# Substitutions in an antibody Fv modelled against Kbp

The target is the bacterial potassium binding protein Kbp: MSNEEGIAGGAGMEGAAGGAGKTERTYVVQSGDTLSKIAKQYYGDANKYMDIFNANKDKLSDPDKIQVGQELIIP

The starting Fv is: VH: EVQLVQSGAEVKKPGSSVKVSCKASGYTFTNSFIHWVRQAPGQGLEWIGYILTDDGDAKYAQKFQGRVTLTSDKSTSTAYMELSSLRSEDTAVYYCARQSMSIPALEVWGQGTTVTVSS VL: DIQMTQSPSSLSASVGDRVTITCRASEHVRNYLSWYQQKPGKVPKLLIYNADTLQEGVPSRFSGSGSGTDFTLTISSLQPEDVATYYCQHIFRSPQTFGQGTRLEIK

Predicted structure:
Amino acid sequence: MSNEEGIAGGAGMEGAAGGAGKTERTYVVQSGDTLSKIAKQYYGDANKYMDIFNANKDKLSDPDKIQVGQELIIP
Amino acid sequence: EVQLVQSGAEVKKPGSSVKVSCKASGYTFTNSFIHWVRQAPGQGLEWIGYILTDDGDAKYAQKFQGRVTLTSDKSTSTAYMELSSLRSEDTAVYYCARQSMSIPALEVWGQGTTVTVSS
Amino acid sequence: DIQMTQSPSSLSASVGDRVTITCRASEHVRNYLSWYQQKPGKVPKLLIYNADTLQEGVPSRFSGSGSGTDFTLTISSLQPEDVATYYCQHIFRSPQTFGQGTRLEIK
């Protein structure tokens, strides 16, 4: 199974940079996105939207409500 | 509230196909998952697949891959399951069930559609 | 595919008893586990999601616990209306498989 870290989909590319042992990938919400569509893009499984929601609870209170321009951690 | 109303019982011959409908009401069809689950007489629940109502993306259990097709029609708020090459072991009650984004589980269930496959 | 194994397959208990049903996943599913109740002749009903979150309208005698691979459904004081078959299900990834079920009856 492919590694879900370090590969970005869509228009932006997010990857590991030369940090000291920490790498986070992120995705900036585009028009028309939902968490399920983003999950499908990164994991091949729309139902993994829960992983994205749980990693971003500091920004998101409702998995149905994301806004264009929000930067989400993709775990 | 969301309700799921399924099409009526079917009696089918081996080798034929069946298409079961699942009509949603209660104002929210999009941005959810419609799952299909079956239950043979006296047996447990068996997951068949789901369809994401936004874009029609579907996933299937491997056992059904190639025999089942899940579709949906936003204009009528209806999901469909078509199962082909029917055999006697496909005799079961077929349920649709909705998963919303906020409750990651099968929260709302249709009433079930009995499909009987006999020669 | 992730296999979900419930234990026991069936049990009989008396009204007022504490009942415990377990569910084991063959792989780590975090807390993405739900429990369903199916009374005879009825459609399944969601009891618990996210392993331990009680669905609205479900009596507080039902509770869930666990994470990863080992999960438990508990009925703190069995009532006559709890006669049913109970199923666990993970939704960690496709296929979202169910456990084989646990039939609960009153002695």

The site spans helical residues L35–K37, K40, A46–D51 and N54, and loop residues T34, G44, D45 and D62–K65. Binder residues are marked HC (heavy chain) or LC (light chain) and numbered sequentially along each chain; unmarked residues belong to Kbp. Each variant is compared with the parent, the best design so far. All structures and binding effects are computed, not measured, and may be mistaken.

## LC Y32F

Once LC Y32F is made, the predicted interaction with Kbp is undermined. The CDR-L1 tyrosine lies against M50 and D51 and hydrogen-bonds to D51 and N54. Phenylalanine lacks the hydroxyl, which suggests those bonds matter, although the variant cannot be placed reliably.

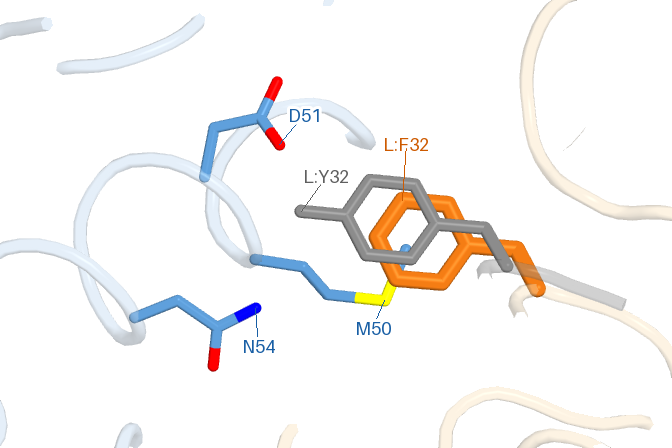
LC Y32F is shown near M50, D51 and N54, with the old side chain gray, the new one orange and target residues blue. The close-ups each come from a single predicted structure, whose polar contacts are dashed; only those that persist from model to model count as bonds in the text.

## HC P104F and LC Y32F

Per the model, HC P104F with LC Y32F probably impairs recognition severely. Both original residues rest against M50. The loss exceeds that from LC Y32F alone, so a bulky ring may suit this CDR-H3 position poorly, but the binding geometry is again uncertain.

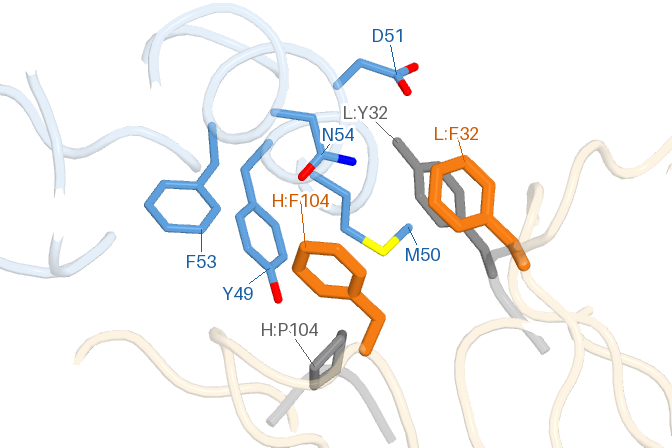
HC P104F and LC Y32F are shown around Y49, M50, D51 and N54.

## HC S102R

Upon HC S102R, the complex is predicted to form more readily. The CDR-H3 serine only grazes P63, whereas arginine lies along D62 and P63 and forms a salt bridge with D62. A long, positive side chain appears to suit this acidic loop. The variant becomes the parent.

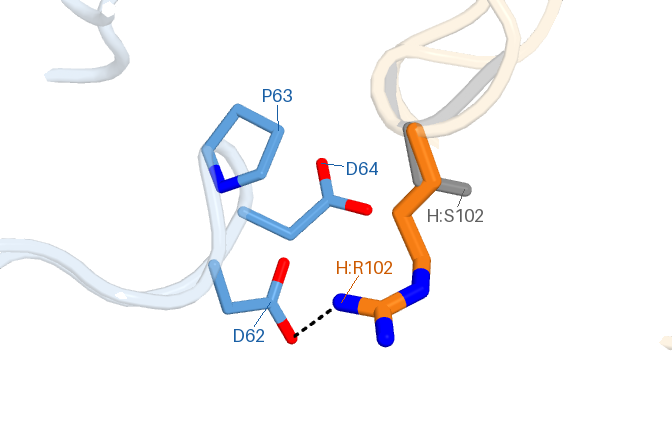
HC S102R is shown beside D62, P63 and D64.

## HC F33W, Y50R, L52I and R102I

The combination of HC F33W, Y50R, L52I and R102I seems to hurt predicted binding. In CDR-H1, HC W33 still covers A46, N47 and Y49, and HC I52 remains marginal in CDR-H2. However, HC R50 bonds to N47 without the tyrosine's hydrogen bond to D45, and HC I102 gives up the D62 salt bridge. Either loss could contribute.

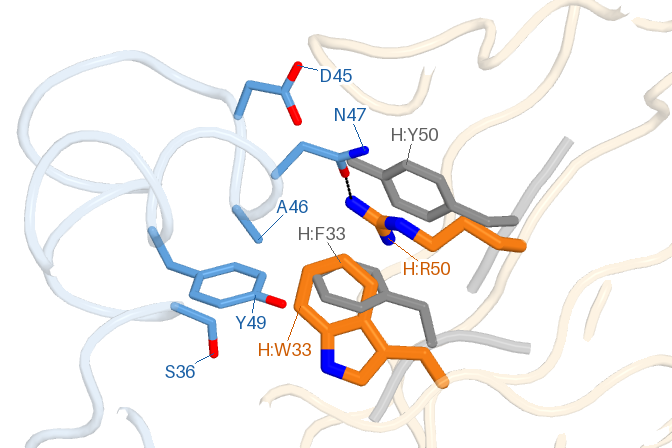
HC F33W and Y50R are shown with S36, D45, A46, N47 and Y49.

## LC R30K and F92D

LC R30K with F92D registers as a possible affinity gain in the prediction. LC K30 keeps the salt bridge to D51, though it sits near the like-charged K48. In CDR-L3, the phenylalanine hardly reaches K48, while LC D92 engages it through a salt bridge and a backbone hydrogen bond. This pairing may outweigh the aspartate's closeness to D51. Both substitutions are carried forward.

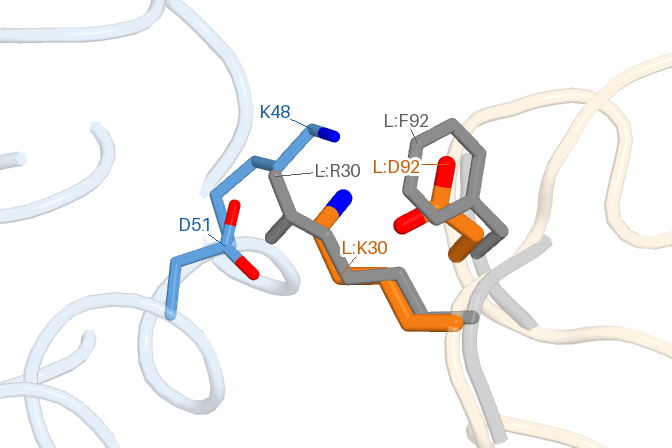
LC R30K and F92D are shown with K48 and D51.

## HC Y50W, HC D54S and LC Y32D

With the parent as the baseline, HC Y50W, HC D54S and LC Y32D leave predicted affinity about level. HC W50 keeps contact with N47 but drops the D45 bond, and HC S54 loses K37. LC D32 trades the tyrosine's contacts for a negative charge near D51. These losses do not explain the neutral result, and the parent stays.

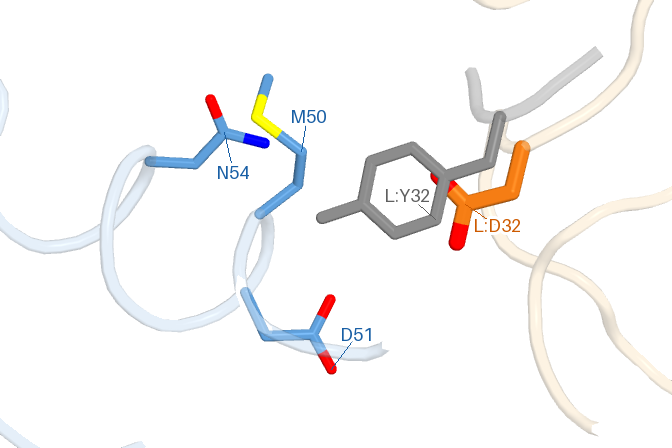
LC Y32D is shown near M50, D51 and N54.

## HC L52V, HC A58T, HC Q99M and LC I91A

Once HC L52V, HC A58T, HC Q99M and LC I91A are made, the modelled interaction is strengthened. HC V52 loosens from S36, which HC F33 now contacts, and HC T58 has no steady partner. HC M99 gives up hydrogen bonds to N47 and Y49. LC A91 releases M50 but keeps its backbone bond to N47. Smaller side chains may let the loops settle closer, but the contacts offer no clear explanation. All four are carried forward.

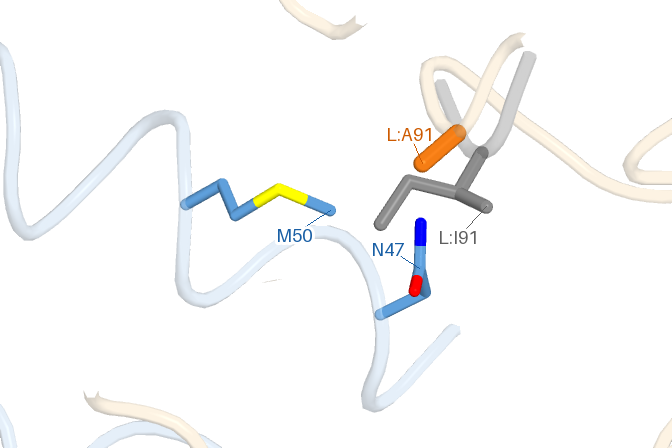
LC I91A is shown with N47 and M50.

## HC D54K

Per the model, HC D54K probably leaves recognition intact. The CDR-H2 aspartate only brushes T34 and K37, while lysine settles against T34. Tolerance of a charge reversal suggests a permissive position. The parent is unchanged.

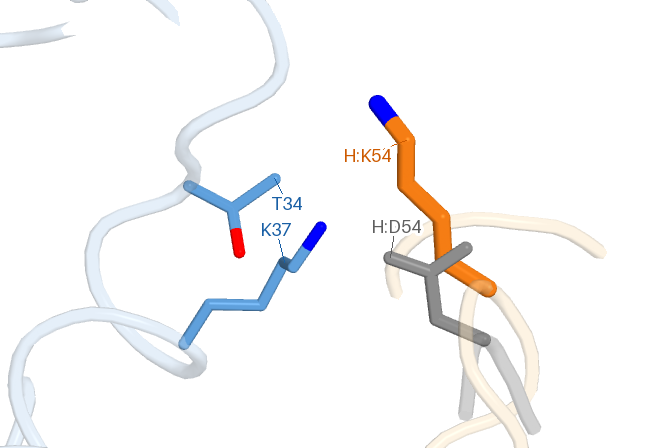
HC D54K is shown beside T34 and K37.

## LC Y32E and D92N

Upon LC Y32E and D92N, the complex is expected to form less readily. Glutamate forfeits the tyrosine's hydrogen bonds to M50, D51 and N54 and brings like charge toward D51. LC N92 keeps the backbone bond to K48 but is uncharged. Since LC Y32D was tolerated in another combination, repulsion from D51 may not be the whole cause.

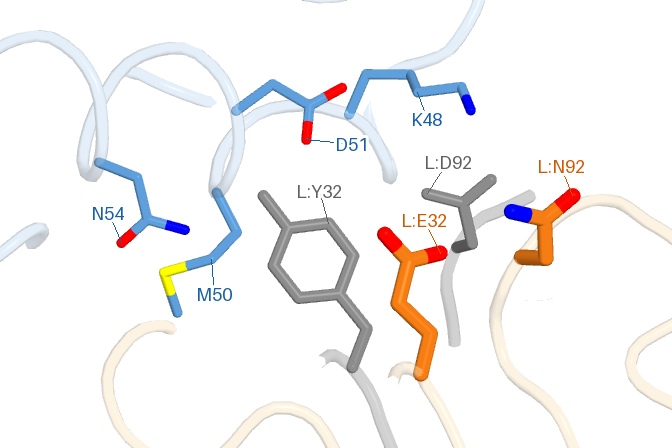
LC Y32E and D92N are shown with K48, M50, D51 and N54.

## HC P104R, LC K30Q, LC A91T and LC S94R

Combining HC P104R with LC K30Q, A91T and S94R seems to hurt predicted binding badly. HC R104 retains M50 and adds hydrogen bonds to N47 and Y49. Yet LC Q30 loses the D51 salt bridge, LC T91 loses the N47 backbone bond, and LC R94 scarcely reaches N47. HC Y50 and HC K59 also let go of D45 and G44, so the new bonds apparently cannot offset a wider disruption.

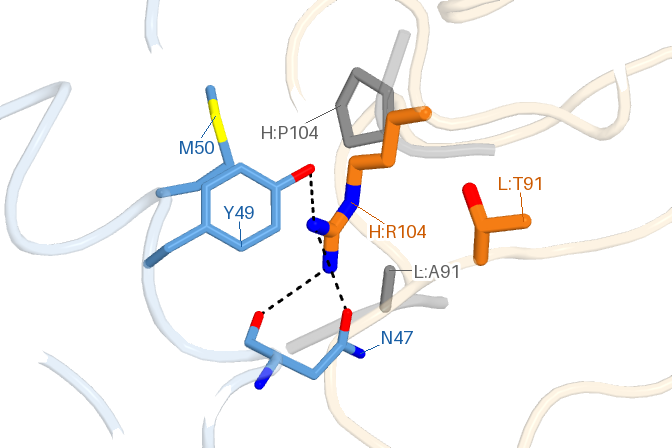
HC P104R and LC A91T are shown with N47, Y49 and M50.

## HC D54K, A105G and E107Y

HC D54K, A105G and E107Y together register as a possible gain in computed affinity. HC K54 again meets T34, and HC Y50 gains contact with A46. The two CDR-H3 positions have no steady target contact before or after. Because HC D54K alone was neutral on this parent, the gain likely requires one or both of them, perhaps through loop shape. All three are carried forward.

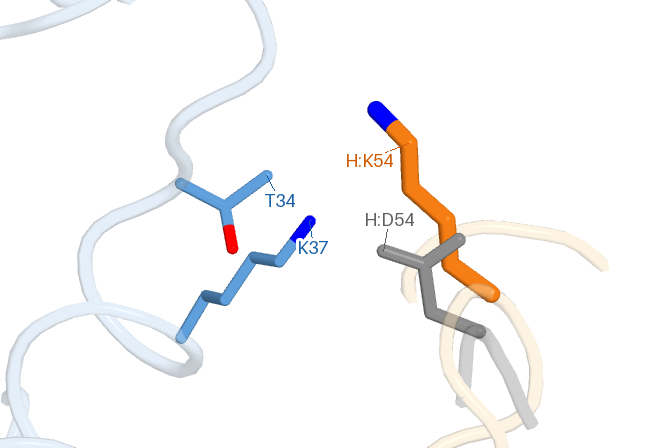
HC D54K is shown next to T34 and K37.

## HC Y50D, LC A91Q and LC D92Q

Against the parent, HC Y50D with LC A91Q and D92Q lowers predicted affinity. The tyrosine spans D45, A46 and N47, whereas aspartate only hydrogen-bonds to N47. The glutamines lose the backbone bonds to N47 and K48 and the K48 salt bridge. The loss is plausibly spread along this stretch of Kbp.

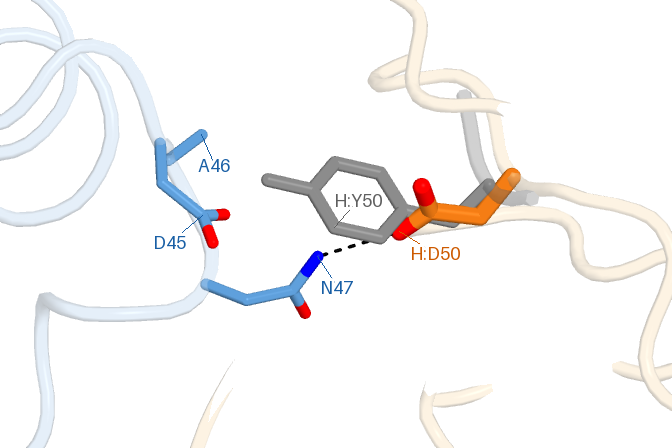
HC Y50D is shown with D45, A46 and N47.

## HC F33I, HC D57L, LC S94G and LC Q96P

Once HC F33I, HC D57L, LC S94G and LC Q96P are made, the predicted interaction is greatly undermined. In the parent, HC F33 covers S36, A46, N47 and Y49, HC D57 leans on K40, and the LC residues skim D45 and N47. Losing the aromatic ring or reshaping CDR-L3 could be responsible, but no dependable binding geometry emerges to tell.

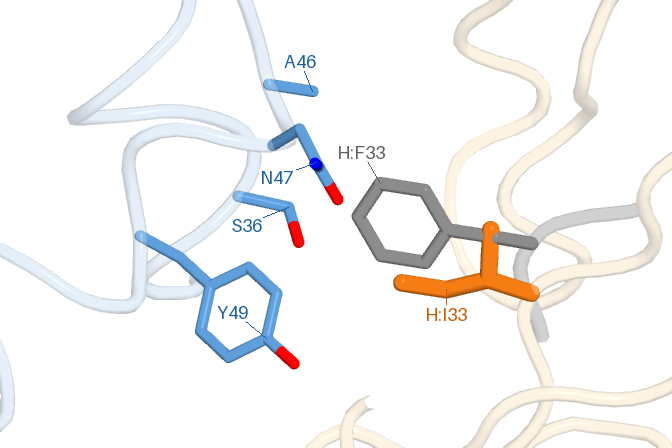
HC F33I is shown with S36, A46, N47 and Y49.

## HC Y50N and R102D

Per the model, HC Y50N with R102D probably impairs recognition sharply. HC N50 bonds to N47 but abandons D45 and A46. The parent's arginine forms salt bridges with both D62 and D64, while HC D102 touches P63 and places a negative charge near D64. Repulsion likely compounds the lost contacts.

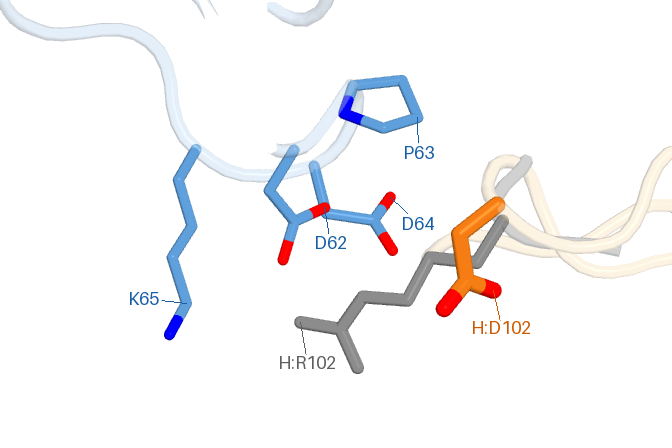
HC R102D is shown against D62, P63, D64 and K65.

## HC R102W

Upon HC R102W, the complex is predicted to form less readily. Tryptophan still lies along D62 and P63 and hydrogen-bonds to D62, but it makes no salt bridges and misses D64. This isolated substitution suggests that bulk cannot replace positive charge here.

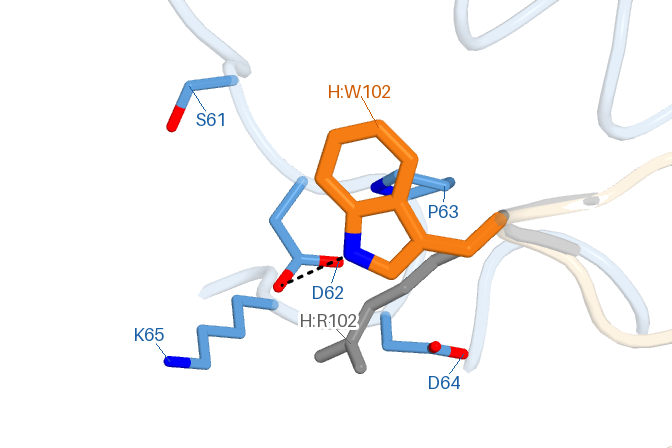
HC R102W is shown along the loop from S61 to K65.

## HC D55K, HC T58N, HC R102L and LC A91V

The set of HC D55K, HC T58N, HC R102L and LC A91V seems to hurt modelled binding considerably. HC K55 loses a faint contact with K37, and HC N58 loses the backbone bond that the parent now makes to K40. LC V91 keeps N47 and adds M50. HC L102 only skirts D62–D64, and the missing salt bridges probably account for part of the decline.

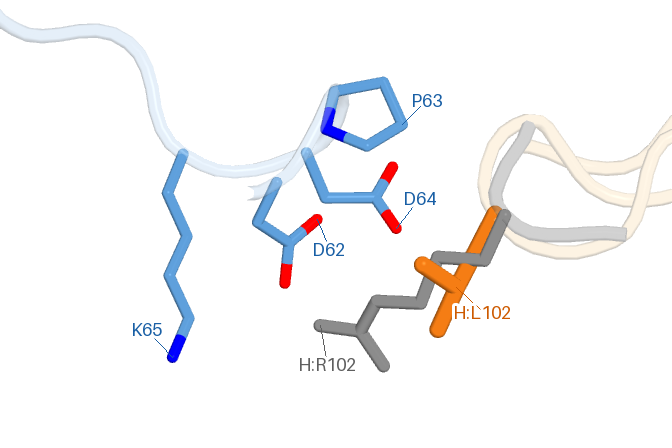
HC R102L is shown near D62, P63, D64 and K65.

## The resulting design

The best design overall is: VH: EVQLVQSGAEVKKPGSSVKVSCKASGYTFTNSFIHWVRQAPGQGLEWIGYIVTKDGDTKYAQKFQGRVTLTSDKSTSTAYMELSSLRSEDTAVYYCARMSMRIPGLYVWGQGTTVTVSS VL: DIQMTQSPSSLSASVGDRVTITCRASEHVKNYLSWYQQKPGKVPKLLIYNADTLQEGVPSRFSGSGSGTDFTLTISSLQPEDVATYYCQHADRSPQTFGQGTRLEIK

It carries HC L52V, D54K, A58T, Q99M, S102R, A105G and E107Y, with LC R30K, I91A and F92D. It is predicted to bind far better than the starting Fv, and its interface is modelled with confidence.

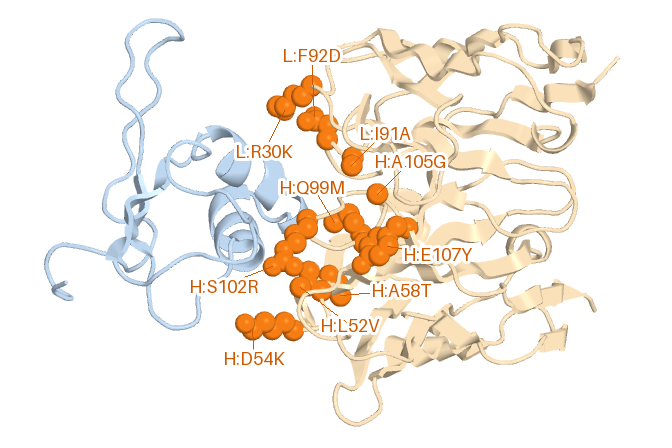
The final complex is shown with Kbp pale blue, the Fv pale orange and the side chains that differ from the start as orange spheres.

## What Kbp asks of a binder

The predictions favor matched charges around an aromatic and hydrophobic center. The clearest preference is arginine at HC 102, facing D62 and D64. LC K30 against D51 and LC D92 against K48 extend the pattern, though they were introduced together.

At the center, the favored design keeps HC F33 over S36, A46, N47 and Y49, and HC Y50 along D45–N47. HC M101, never varied, lies among L35, S36, Y49, P63 and D64. Compact HC P104 rests against M50, and small LC A91 bonds to N47 through its backbone. Tyrosine is preferred at LC 32 for reaching D51 and N54, although one variant tolerates its loss. HC 54 accepts either charge, and positions without target contact, such as HC 105 and 107, may also matter.

The predictions disfavor hydrophobic or acidic residues at HC 102 and phenylalanine at LC 32. On the weaker evidence of combined substitutions, they also disfavor bulky residues at HC 104 and short polar ones at HC 50.